Q: A histidine sits on a strand of the target, in a site it shares with prolines and arginines. The target is a primase-like DNA-binding domain-containing protein from Streptomyces, possibly just one domain of it.

Target sequence: MQDTASPTSAFVRERCQTGPTCSVPVDDLWNVWREWAEDNGVRAGTKQVFGRNLLSVVPQLNRSRPRAPSGDERIATYHGIALSG

Starting minibinder, 92 residues: SEREYLIDNVFYLFAEYMTILVRISEKMPVSEEIIEAVANGFIESVRKAVKVSEEVLGKLKEELISLFRDYLKTGSWTFLNRYREFLEELFQ

Predicted starting complex, target first:
């Protein structure tokens, strides 16, 4: 049962959608997770641990840092997950 | 690293063009002409973004098409992991 196993799975169920066309900036998802964790009395942990826990919940999760159009900045992006809203 | 940069840029473009194909497939049957056109768009975007040989571009295209066809047959979206693994192998 996912609910008894991890807060990460609860977060994904409540605030995310998953699928082959989903994507979201890493920092956007991290910030929403931190907010959710605080609201739910859960330790947010580190971004690295959160990413590892996400992978266990979303096995197709992938990360990339695409080149910005200007070439000045890269935005790390998760593929396979997006925020529901 | 230069290798990580190469893989990340190609993977991002793969995800973008695969998204186009998947979204079309949700609305209508995807013809071979559509698959070829989208795959060629992917390759042109890769050509502009990174320096790789024409042989490598061909392999990138073939794998995208293969994974999309597998998605159509199975309904399973394993292609994100499979393309990442493919890129790690190709650009060792």
């Amino acid at each position: 049962m996912q609910d008894t196993a991890s807060p990460t799975s609860a977060f994904v169920r409540e605030r995310c959608q998953t699928g082959p066309t989903c994507s979201v900036p890493v920092d956007d998802l991290w910030n929403v997770w931190r907010e959710w964790a605080e609201d739910n009395g859960v330790r947010a942990g580190t971004k690295q641990v959160f990413g590892r826990n996400l992978l266990s919940v979303v096995p197709q999760l992938n990360r990339s840092r695409p080149r910005a159009p200007s070439g000045d900045e890269r935005i790390a992006t998760y593929h396979g997950i997006a925020l529901s809203g | 690293s230069e290798r990580e940069y190469l893989i990340d840029n190609v993977f991002y473009l793969f995800a973008e063009y695969m998204t186009i194909l998947v979204r079309i497939s949700e609305k209508m049957p995807v013809s071979e002409e559509i698959i070829e056109a989208v795959a060629n768009g992917f390759i042109e975007s890769v050509r502009k973004a990174v320096k790789v040989s024409e042989e490598v571009l061909g392999k990138l295209k073939e794998e995208l098409i293969s994974l999309f066809r597998d998605y159509l047959k199975t309904g399973s979206w394993t292609f994100l992991n499979r393309y990442r693994e493919f890129l790690e192998e190709l650009f060792q």

How do the two meet?

A: Binder helices 1 and 4 both touch that histidine, target H79, and W77 in a binder loop lies against the target's loops. Nothing here comes from an assay: structures and effects on binding are all model predictions. Each step mutates the baseline, the best design so far. Mutated residues are always the binder's, and their contact partners the target's.

Q: The first step is A15S with L80T. Both original residues rest against H79. What happens?

A: The pair ranks far lower. No reliable bound arrangement emerges, so there are no new contacts to describe. Polar hydroxyls may be poor substitutes for nonpolar packing around H79, though either mutation could be responsible.

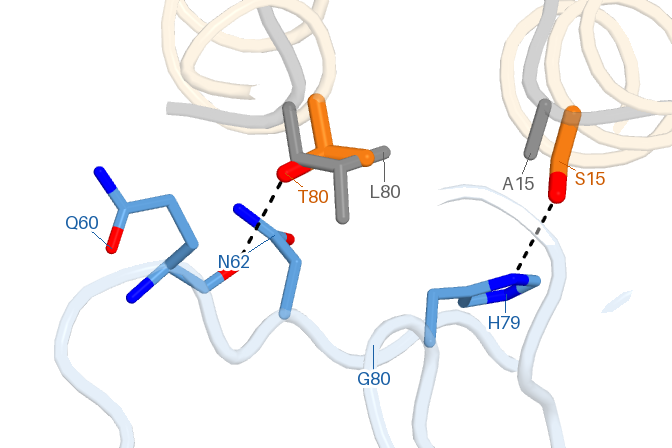
L80T and A15S near target Q60, N62, H79 and G80, with old side chains gray, new ones orange and target residues blue. Throughout, dashed lines are the polar contacts of just the one model drawn; the text goes by what most predictions agree on, which may be fewer bonds.

Q: What about A49R with L80F? A49 has no lasting contact, while L80 touches H79.

A: This is predicted to be neutral, so the baseline stays. F80 reaches P20 as well as H79, and R49 finds no steady partner. The wider packing brings no net gain in this pairing.

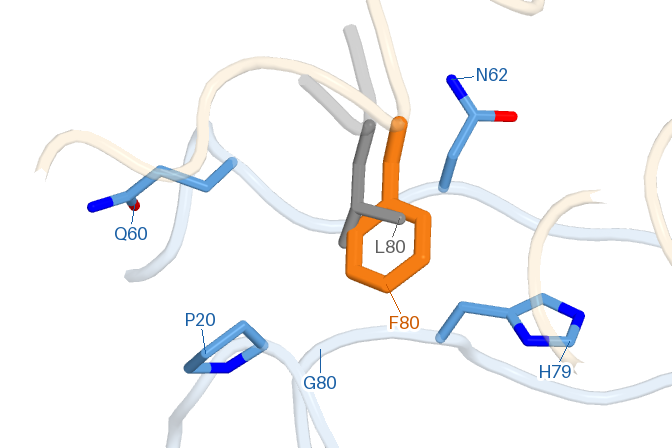
L80F beside target P20 and H79.

Q: And V22Y with Y71I, where V22 lies against T21 and Y71 only grazes P20?

A: Predicted binding is much weaker. Y22 covers P20 and T21, while I71 has no stable contact. The contacts don't explain the drop; the tyrosine may be too bulky, or losing Y71 may unsettle the binder's fold.

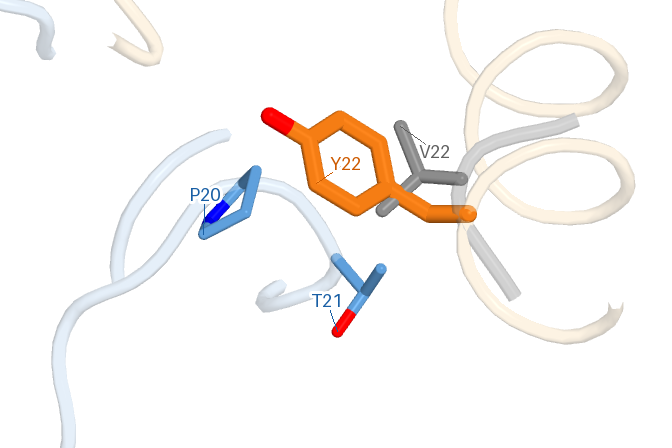
V22Y beside target P20 and T21.

Q: Next, Y5D accompanies L80F. Y5 leans on R67 and hydrogen-bonds to it, and L80 touches H79. How does that fare?

A: It scores above the baseline, and both mutations carry forward. D5 has no steady contact, F80 spans P20 and H79, and binder V22 and R23 gain contacts with P20 and T21, respectively. Since L80F is neutral alongside A49R, Y5D may be helping by placing negative charge near the target's arginines, although A49R could be masking a benefit of F80.

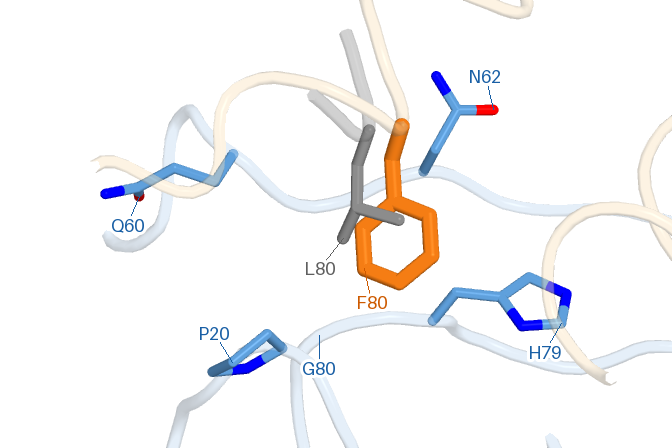
L80F with target P20, Q60, N62, H79 and G80.

Q: What of N9D with F11Y? N9 touches P66 and hydrogen-bonds to the R67 backbone, and F11 sits against N62 and H79.

A: The pair is predicted to be beneficial and joins the baseline. D9 forms salt bridges with R67 and R74, Y11 lies against N62 and S64, and binder D8 gains a salt bridge with R65. Matching acids to this arginine cluster is a plausible reason, but the tyrosine may contribute too.

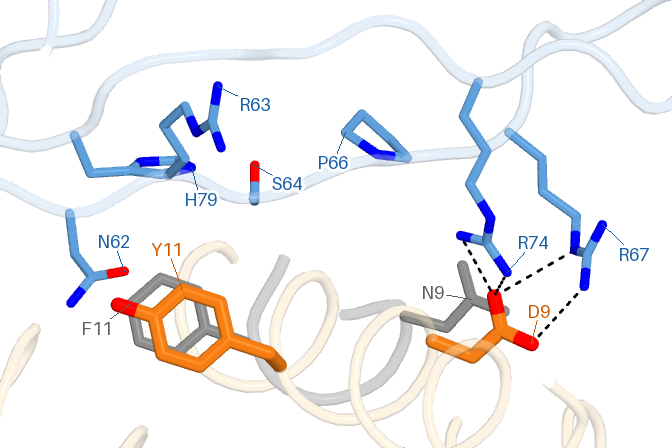
F11Y and N9D among target N62, S64, P66, R67, R74 and H79.

Q: Now T19V, L64F and T74N come together. T19 touches T21, and the other two, in helix 3, have no regular partner. What is the result?

A: The design ranks higher, and all three are kept. V19 still touches T21, F64 and N74 remain without steady contacts, and binder D8 now also nestles against target R74. Valine may suit the methyl group of T21, or the helix 3 mutations may firm up the fold; their effects can't be separated.

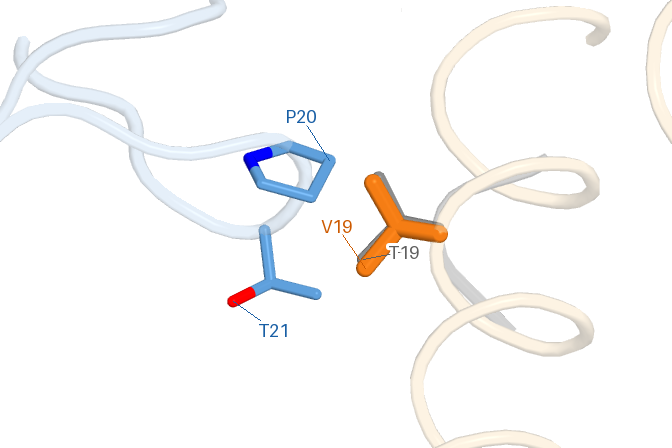
T19V beside target P20 and T21.

Q: How about D8W, Y11T and N81Y? D8 pairs with R65 and touches R74, Y11 lies along N62, R63 and S64, and N81 hydrogen-bonds to N62 and the P59 backbone.

A: They score far below the baseline. W8 touches S64 and R65, T11 reaches only S64, and Y81 rests on Q60. Binder R84 also loses its hydrogen bond to N62. The new packing probably cannot repay the lost salt bridge and hydrogen bonds.

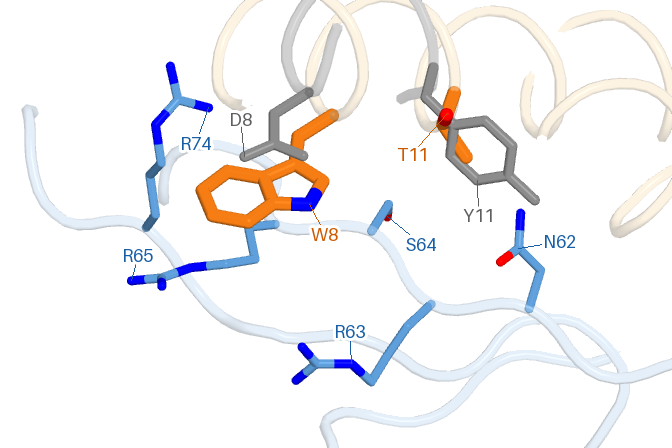
D8W and Y11T with target N62, R63, S64, R65 and R74.

Q: Y11F with F80Y removes one hydroxyl and adds another. Y11 covers N62 through S64, and F80 spans P20 and H79. What follows?

A: The variant is predicted to bind worse. F11 trades R63 for H79, while Y80 keeps its packing and adds a hydrogen bond to the P20 backbone. That bond may not offset the cost of burying a hydroxyl, or position 11 may prefer tyrosine.

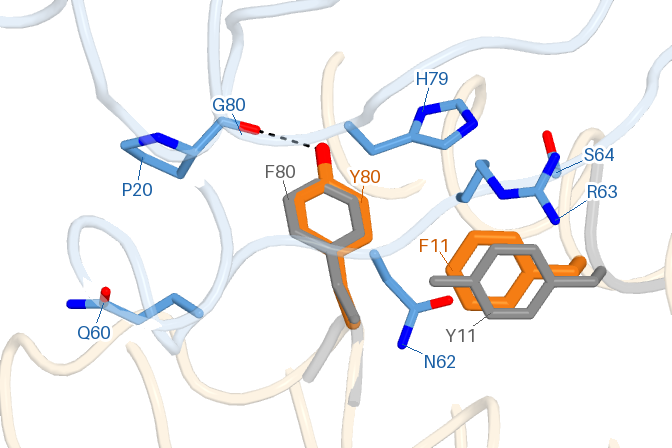
F80Y and Y11F near target P20, N62, R63, S64 and H79.

Q: And V19N with F80N, where V19 meets T21 and F80 meets P20 and H79?

A: That is predicted to be strongly deleterious. N19 still touches T21, but N80 only brushes Q60, N62, H79 and G80. A small polar side chain likely leaves the ring's space unfilled, though N19 may share the blame.

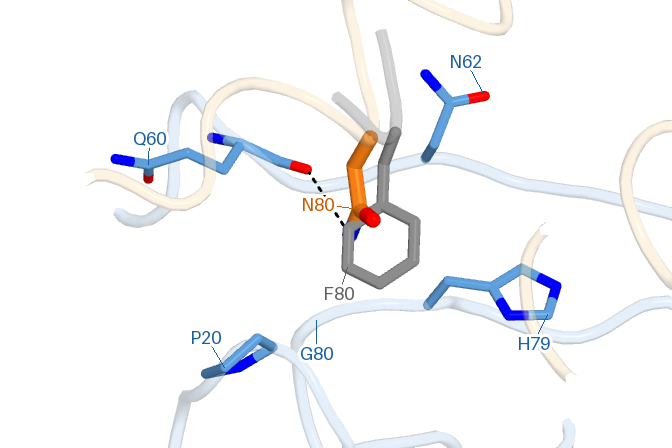
F80N with target P20, Q60, N62, H79 and G80.

Q: What do D9E and N81S do? D9 bridges R67 and R74, and N81 bonds to N62 and the P59 backbone.

A: Together they rank much lower. E9 keeps both salt bridges, but S81 hardly reaches Q60 and N62, and binder D5 loses the salt bridge and backbone hydrogen bond it has with R74 in the baseline. Serine seems too short to replace asparagine, and the longer glutamate may disturb its neighbors.

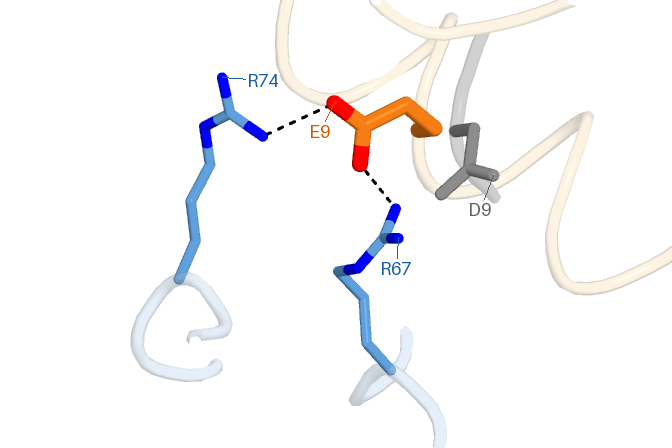
D9E beside target R67 and R74.

Q: Next is F79W with F80N. Binder F79 just skims P20, while F80 sits against P20 and H79. How does it compare?

A: Predicted binding is far weaker. W79 settles against P20, and N80 hydrogen-bonds to the Q60 backbone and, through its own backbone, to N62. Both designs containing F80N fall sharply, suggesting that polar bonds don't replace the ring, although neither isolates it.

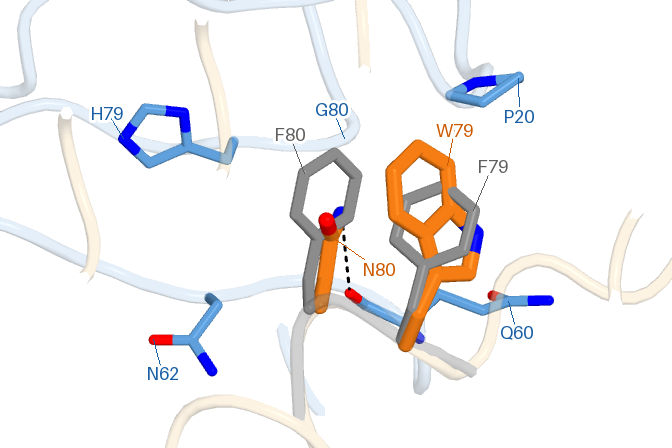
F80N and F79W near target P20, Q60, N62 and H79.

Q: What about Y11F with Y12F? Y11 runs along N62 through S64, and Y12 touches S64 and P66.

A: This step scores below the baseline. F11 again swaps R63 for H79, and F12 retains only P66. Neither tyrosine shows a hydrogen bond to the target, so the hydroxyls may instead help orient the rings.

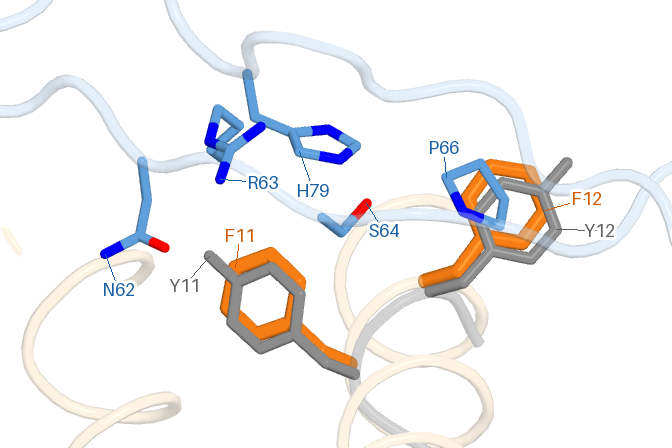
Y11F and Y12F with target N62, R63, S64, P66 and H79.

Q: And D5E with V22Y? D5 holds R74 through a salt bridge and a backbone hydrogen bond, and V22 touches P20 and T21.

A: The design is predicted to bind much worse. E5 pairs with R67 and merely touches R74, Y22 keeps valine's partners, and binder Y11 loses N62 and R63. V22Y again accompanies a large drop, so its bulk may displace helix 1, but E5 could matter too.

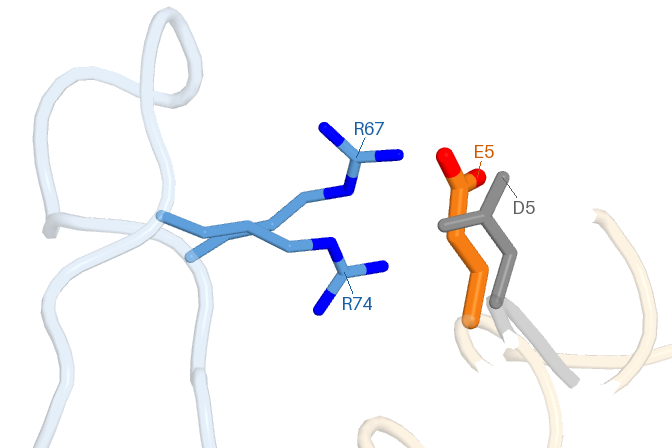
D5E beside target R67 and R74.

Q: How does Y11F do with S76D? Y11 contacts N62 through S64, and S76, in a loop, has no consistent partner.

A: It ranks far lower. F11 keeps N62 and S64 but not R63, and D76 makes no steady contact. Every design that reverts Y11 falls, hinting that tyrosine is preferred, but the contacts don't account for the size of this drop.

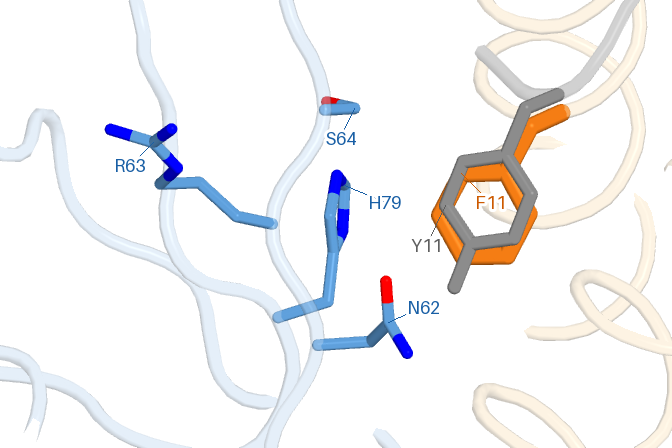
Y11F near target N62, R63, S64 and H79.

Q: What of D8E with R47K? D8 pairs with R65 and touches R74, while R47 has no lasting contact.

A: Predicted binding is about unchanged, and neither mutation is kept. E8 lies against R65 and hydrogen-bonds to its backbone, and K47 has no stable partner. Position 8 appears to tolerate either acid.

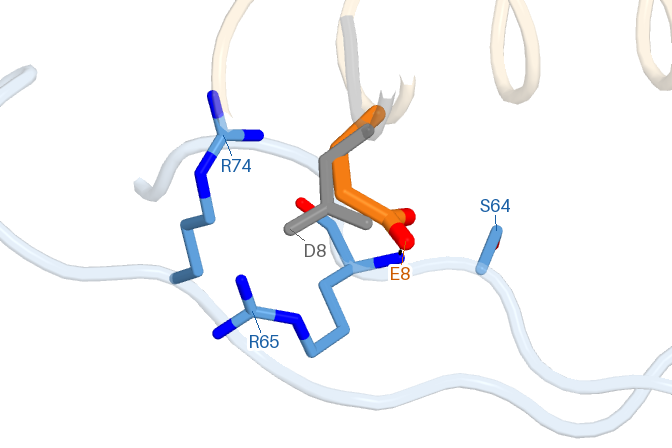
D8E with target S64, R65 and R74.

Q: And D8A with D9A, where D8 forms a salt bridge with R65, and D9 with R67 and R74?

A: The pair is predicted to be highly deleterious. A8 still touches R65, A9 has no steady contact, and binder D5 loses its bonds to R74. Losing charge pairing across the arginine cluster is the likely cause.

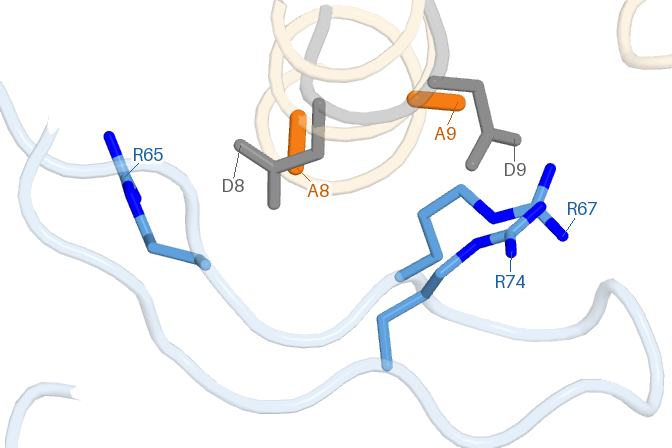
D8A and D9A beside target R65, R67 and R74.

Q: Which design is best overall?

A: The baseline from the sixth step, carrying Y5D, N9D, F11Y, T19V, L64F, T74N and L80F. It ranks far higher than the start, and its interface is predicted with confidence.

Final sequence: SEREDLIDDVYYLFAEYMVILVRISEKMPVSEEIIEAVANGFIESVRKAVKVSEEVLGKLKEEFISLFRDYLKNGSWTFFNRYREFLEELFQ

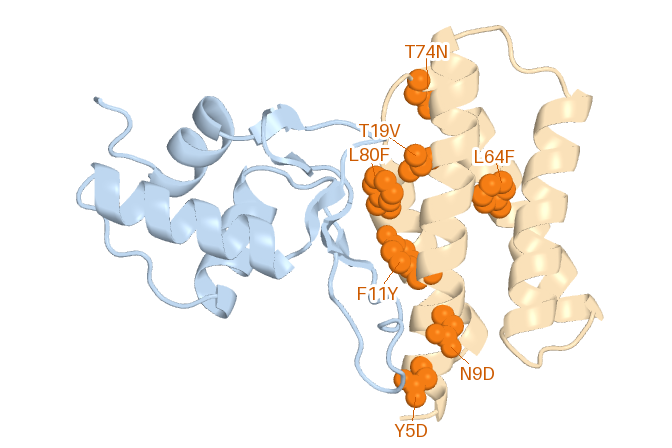
The whole final complex, with the target pale blue, the binder pale orange and side chains that differ from the start as orange spheres.

Q: So what does this target want from a binder?

A: The predictions favor acids at binder positions 5, 8 and 9, facing target R65, R67 and R74, with aspartate at 5 and 9 and either acid at 8. They favor tyrosines at 11 and 12 along target N62 to P66, and asparagine at 81 to bond with P59 and N62. Around target P20, T21 and H79, they favor phenylalanine at 80 and compact nonpolar residues at 15, 19 and 22. Binder W77 and R84 also carry the modelled interface, though no step tests them.

Most of this evidence comes from combined mutations, but it argues against removing the acids, putting small polar residues at 80, placing a bulky ring at 22, or giving up the hydrogen bonds of N81.